The binder covers a surface of the prefoldin beta subunit from the Asgard group where an exposed β-strand runs beside a helix rich in acidic residues. A strand of the 90-residue minibinder pairs with that target strand, while the binder's sheet leans on the target helix. All structures and outcomes here come from computation, and none has been checked by experiment.

Target: MAQSIPPALEQELRKFENLRKQYESFQMTNQTMQQELNEVNATLDELKKQPDDVTTYKSVGSVMFEVDKSKLMDDLDDRQKTLEMRLASTKKKLEKLSTDLQELQNKIQVELGKQNLRLQ

Starting binder: GPELNLPDYSIVSLEVDEERKIISLVLQDENGNLHSFVASRAGGDFILLPIFTPNPDDPDPADLPTPEEIRRVVREAHIFLRDLYRELFD

A model of the two together, with the target as the first chain:
Amino acid sequence: MAQSIPPALEQELRKFENLRKQYESFQMTNQTMQQELNEVNATLDELKKQPDDVTTYKSVGSVMFEVDKSKLMDDLDDRQKTLEMRLASTKKKLEKLSTDLQELQNKIQVELGKQNLRLQ
Amino acid sequence: GPELNLPDYSIVSLEVDEERKIISLVLQDENGNLHSFVASRAGGDFILLPIFTPNPDDPDPADLPTPEEIRRVVREAHIFLRDLYRELFD
């Protein structure tokens, strides 16, 4: 470029873009896990309404497997616990990234203001 | 859309809970017996809960479906509900 950005500012811009991509990735993961948790919870609620002797089936591809209701509920309870733990962890990462992004954005805006004054 | 391959059965109800992503289907055979299904997805797996309710006004055991017929109805209901679930929610 005919007028170059100072190397330190260019490094901050690259860091900001990398953090923004990380934030977007964790946000997508968070949405997927929340949807899966909602599905697990809804299935558990339906299983609790059914008689204890209900036959349950689990489908893998085109094949169905008969599964004991109690085993299915245990597996889903374990899945629920895992998803809740992962969601809590992802939420903490998103909060930290959001804070870091805001701080870096403010720093970049100050440095851009300094460049405008220098170019005058 | 998916088609149910059970021409001798009537669909009594087909209900979709879009918020919870649950599909409920009730079929009736020629003798008034009911085959109910609740379908959901959890942990990446498609879950099917079949419930058979014999017609209380028909005590004749010869009018009950055989175990083989029940397996056939479950299989066809599974295919239909799985495909409908994917169409609606995927």

Each mutant is built on, and compared with, the reference, meaning the best design so far. Mutations are always in the binder.

Binder I22, on strand 2, rests against A42 and E46 of the target helix. What does I22V do?

Result: Predicted affinity is about the same, and the reference stays. Valine still touches target E46 but no longer target A42, so a slightly shorter branched side chain seems sufficient.

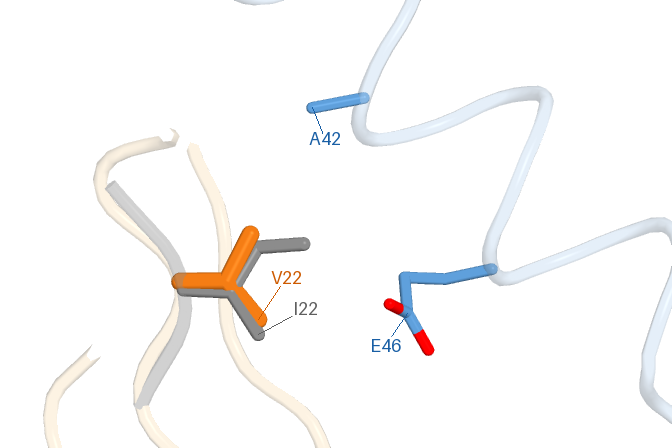
I22V beside target A42 and E46, with the old side chain gray, the new one orange and target residues blue. Throughout, dashed lines are the polar contacts of just the one model drawn; the text goes by what most predictions agree on, which may be fewer bonds.

Binder L49, on the pairing strand, contacts target L47 and T56. How does L49M fare?

Result: The mutant is predicted to bind more tightly and becomes the reference. Methionine keeps target L47 and trades T56 for E46. Its longer, flexible chain may fit better along the helix.

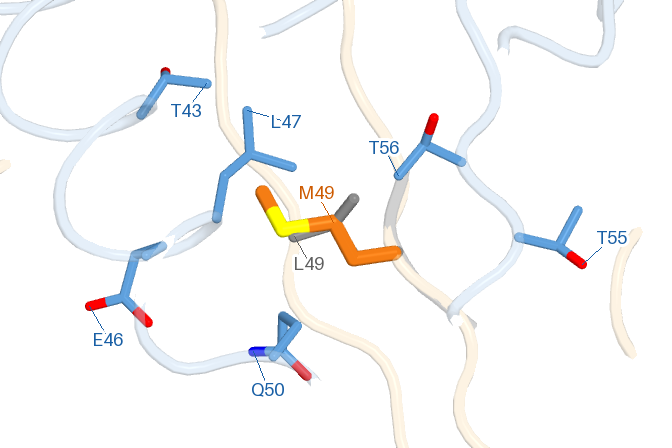
L49M with target E46, L47 and T56.

On the same strand, binder D45 forms a salt bridge with target K58, I47 touches target T43, K58 and L72, and I51 meets target Q50. What if D45A, I47L and I51V come together?

Result: There is no clear predicted change, so none is kept. The salt bridge goes, though alanine still touches K58. Leucine loses T43, valine shifts to target P51 and V54, and binder A42 leaves target L76. The bridge looks dispensable, unless the other mutations offset its loss.

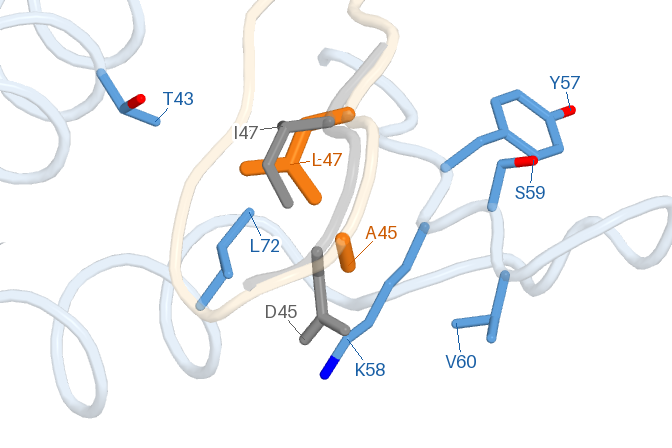
I47L and D45A near target T43, K58 and L72.

Binder R20, in a loop, touches target A42 and forms a salt bridge with E46, close to the like-charged K49. Binder A42, on strand 3, sits against target V40, T43 and L76. What follows from R20Y with A42L?

Result: The predicted loss is large, and no reliable binding arrangement emerges. Leucine may crowd a small space, or the missing salt bridge may matter; this mutant cannot separate the two.

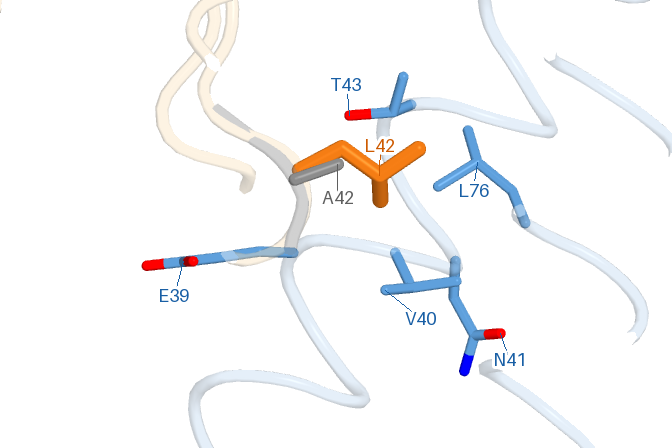
A42L laid onto the reference pose, near target V40, T43 and L76.

Binder V38, also on strand 3, lies against target E46. What is the effect of V38E?

Result: Predicted affinity is far lower, and the model cannot place the binder with confidence. Repulsion between neighbouring glutamates, in place of a nonpolar contact, is the likely cause.

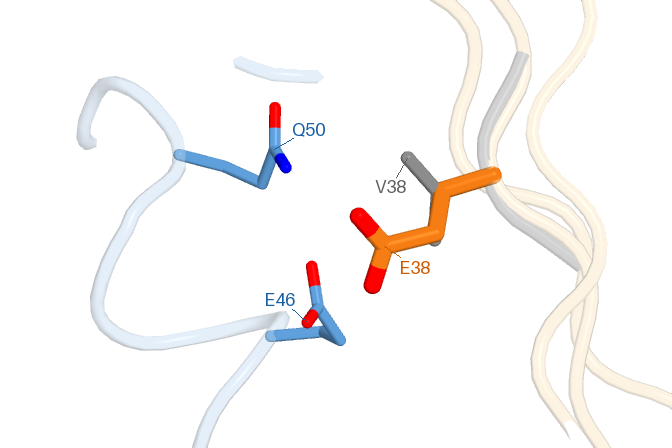
V38E laid onto the reference pose, beside target E46 and Q50.

Binder A42 contacts target V40, T43 and L76, while binder L48 makes a backbone hydrogen bond with target Y57. How do A42D and L48A do together?

Result: This mutant is predicted to bind much more weakly, with no dependable pose. Aspartate would put a charge in a largely nonpolar spot. Alanine could keep the backbone bond but offers less packing, so either may contribute.

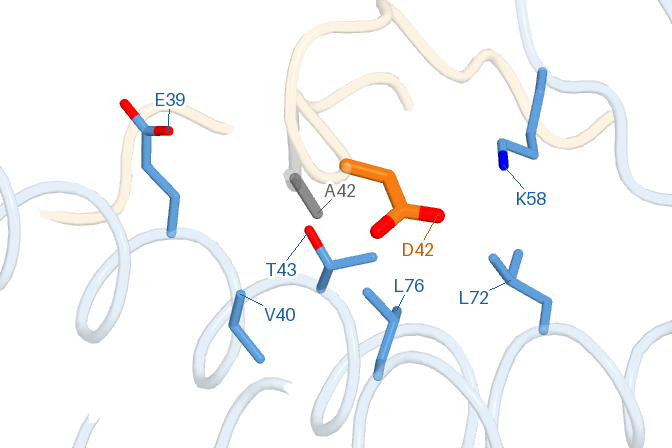
A42D laid onto the reference pose, among target V40, T43 and L76.

Binder I22 and A42 both face the target helix, while V74, on the binder's own helix, touches target Y57. What comes of I22F, A42V and V74E?

Result: Together they give a predicted loss. Phenylalanine retains target A42 and E46, and glutamate hydrogen-bonds to Y57. Valine keeps target L76 but exchanges V40 and T43 for E39, and binder I47 also loses T43. Despite new contacts elsewhere, added bulk may unseat the sheet, though no single mutation can be blamed.

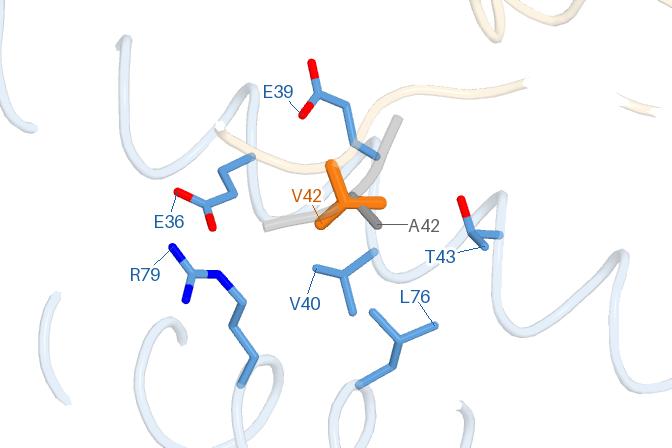
A42V with target E39, V40, T43 and L76.

Binder K21, on strand 2, only grazes target Q35 and E39. H78, on the binder helix, hydrogen-bonds to target S59 and packs against S59 and M64. What about K21N with H78F?

Result: Predicted binding is essentially level, and neither is kept. Asparagine hydrogen-bonds to target E39, and binder R41 gains a salt bridge there. Phenylalanine preserves histidine's packing without its hydrogen bond. Extra polar contacts need not add up to a better design.

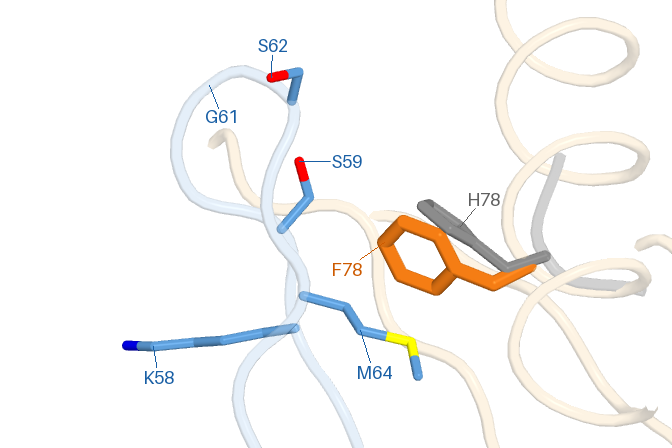
H78F beside target S59 and M64.

Binder I22 offers a nonpolar surface to target A42 and E46. How does I22Q compare?

Result: Predicted affinity is lower. Glutamine hydrogen-bonds to the backbone of target A42 but gives up the packing, and binder A42 loses target L76. The polar bond apparently cannot replace the nonpolar fit.

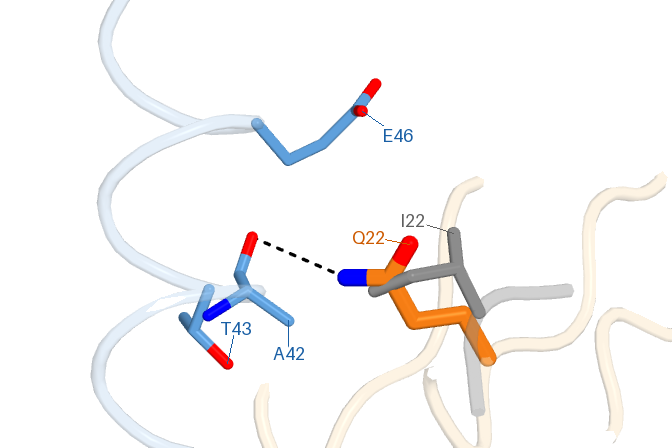
I22Q with target A42, T43 and E46.

R82, on the binder helix, hydrogen-bonds to the backbone of target G61. What does R82Y bring?

Result: The prediction hardly moves, and the reference stands. Tyrosine lies against G61 instead, and binder H78 picks up target S62. This edge of the interface appears to accept either kind of contact.

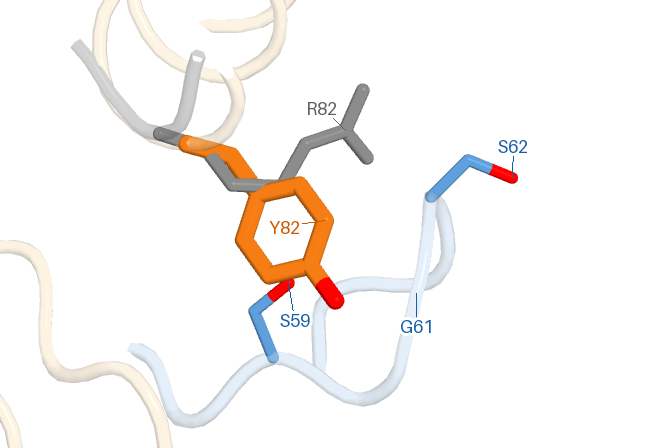
R82Y near target G61 and S62.

Back at binder I22, which touches target A42 and E46, what happens with I22A?

Result: A large predicted loss follows, with no trustworthy pose. Valine was tolerated, but a lone methyl group probably falls short of the helix. Glutamine, though polar, at least has the reach.

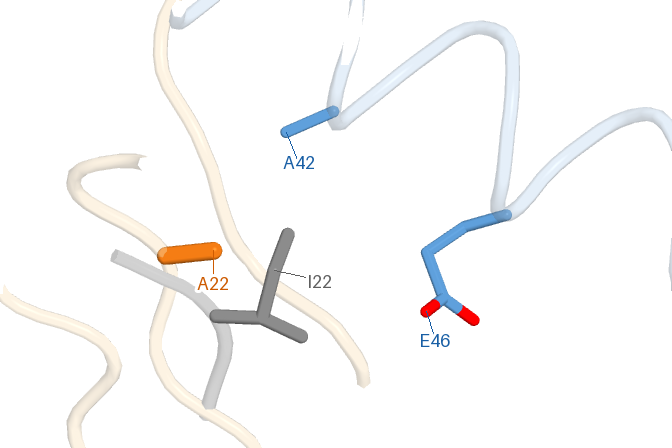
I22A beside target A42 and E46.

Binder H78 lies against target S59 and M64 and hydrogen-bonds to S59. How does H78R fare?

Result: The mutant is predicted to bind more weakly. Arginine keeps M64 but loses S59 altogether. Since the phenylalanine mutant held level without the hydrogen bond, ring packing may be what matters.

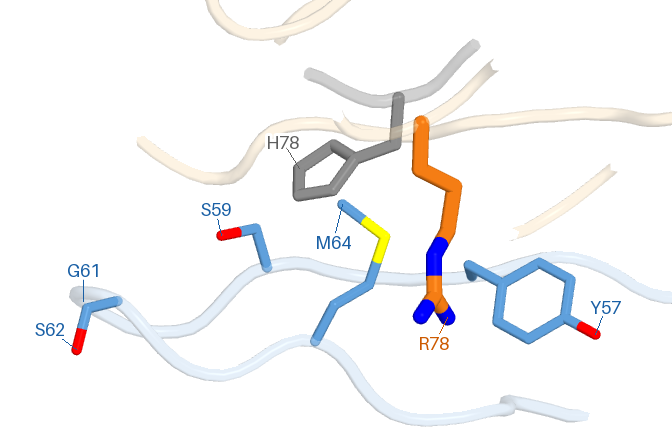
H78R with target S59 and M64.

Binder I47 touches target T43, K58 and L72, and binder I51 touches target Q50. What do I47L and I51R do?

Result: Predicted affinity is little changed, and both are dropped. Leucine again loses T43, while arginine meets target P51. Binder M49 slips from target E46 back to T56, and binder V74 leaves target Y57, suggesting some play in these contacts.

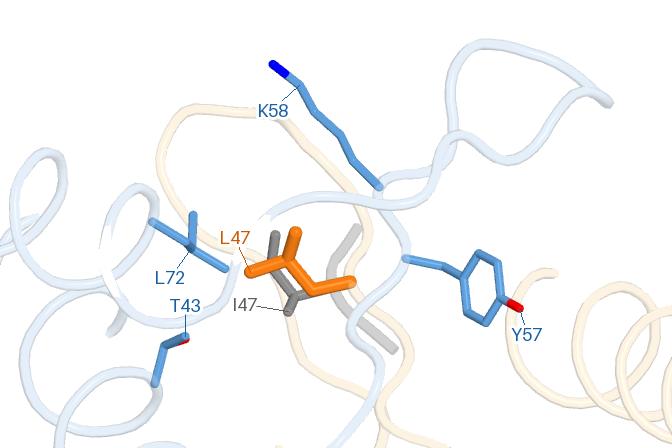
I47L among target T43, K58 and L72.

Binder I22 packs against target A42 and E46, and binder H78 against target S59 and M64. What if I22A is paired with H78M?

Result: Predicted affinity falls sharply, and the binder's placement is uncertain. I22A did as much alone, so this says little about methionine at position 78.

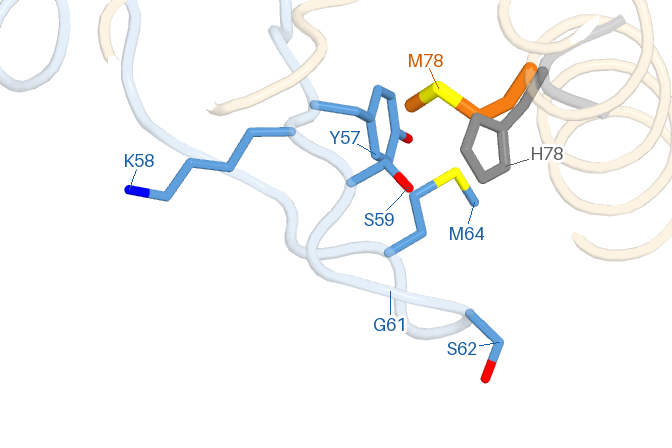
H78M near target S59 and M64.

Binder S40, on strand 3, hydrogen-bonds to target T43, which binder A42 touches along with V40 and L76. What is the outcome of S40E with A42P?

Result: The pair gives a large predicted loss and no convincing complex. Glutamate brings bulk and negative charge to an acidic helix, and proline can distort a strand. Either could be responsible.

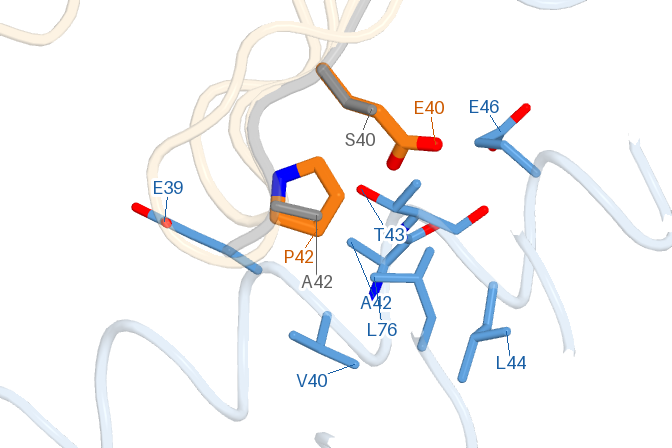
A42P and S40E laid onto the reference pose, near target V40, T43 and E46.

Binder G43, in a loop, only brushes target E36 and V40, while binder I51 rests on target Q50. How do G43S and I51T fare?

Result: Predicted affinity is higher, and both pass into the new reference. Serine hydrogen-bonds to target E36. Threonine only skims Q50 and V54, while binder M49 now reaches Q50. A small hydroxyl donor plausibly suits the acidic helix, but the mutations' shares are unknown.

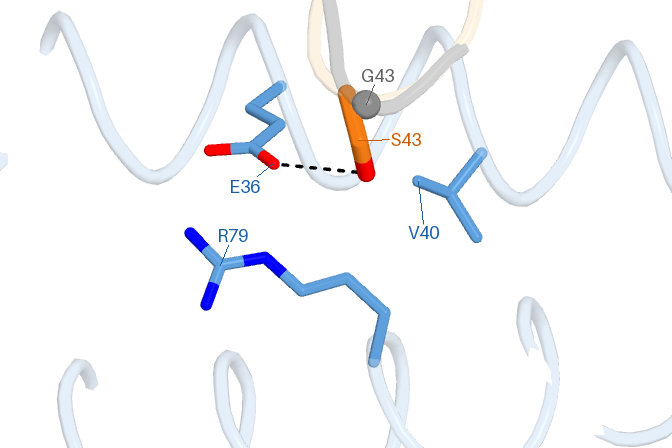
G43S with target E36, V40 and R79.

Binder P50, on the pairing strand, touches target Y57; N55, in a loop, makes no lasting contact; and H78 sits on target S59 and M64. What comes of P50F, N55S and H78F?

Result: The combination yields a predicted gain and is carried forward. F50 makes a backbone hydrogen bond with target T55, plausibly because replacing proline frees a backbone NH to extend the pairing. S55 remains out of contact, and F78 keeps the packing. Binder L48 now packs against target Y57 and T51 against P51, while F46 loses its packing on S59. H78F brought no gain alongside K21N, which points toward P50F without isolating it.

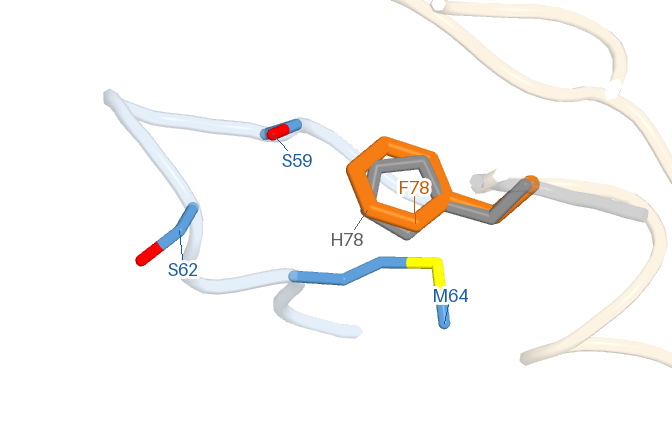
H78F with target S59, S62 and M64.

This mutant is the best design overall. It carries G43S, L49M, P50F, I51T, N55S and H78F, has a confidently modelled interface, and is predicted to bind far more tightly than the start.

Final binder: GPELNLPDYSIVSLEVDEERKIISLVLQDENGNLHSFVASRASGDFILMFTFTPSPDDPDPADLPTPEEIRRVVREAFIFLRDLYRELFD

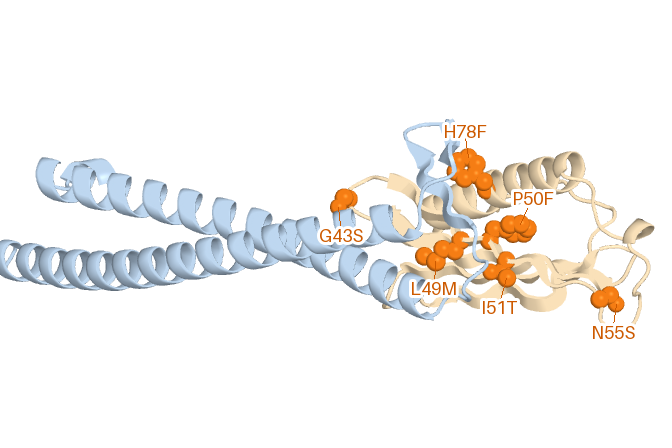
The final complex, with the target pale blue, the binder pale orange and side chains that differ from the start as orange spheres.

For this target, the predictions favor an extended strand pairing, with the backbones of binder 46, 48 and 50 bonded to target S59, Y57 and T55. Along that strand they favor methionine at 49 and accept isoleucine or leucine at 47, while 45 and 51 appear permissive. On the binder helix, histidine or phenylalanine at 78 suits target S59 and M64 better than arginine, and the best design retains V74 against target Y57.

Facing the target helix, the predictions favor isoleucine or valine at binder 22 and valine at 38, both against target E46. The best design also keeps R20 paired with E46, has serines at 40 and 43 bonded to target T43 and E36, and retains alanine at 42. Every replacement of that alanine came with a predicted loss, though always alongside other mutations. The clearest things to avoid are alanine or glutamine at binder 22 and a negative charge at 38.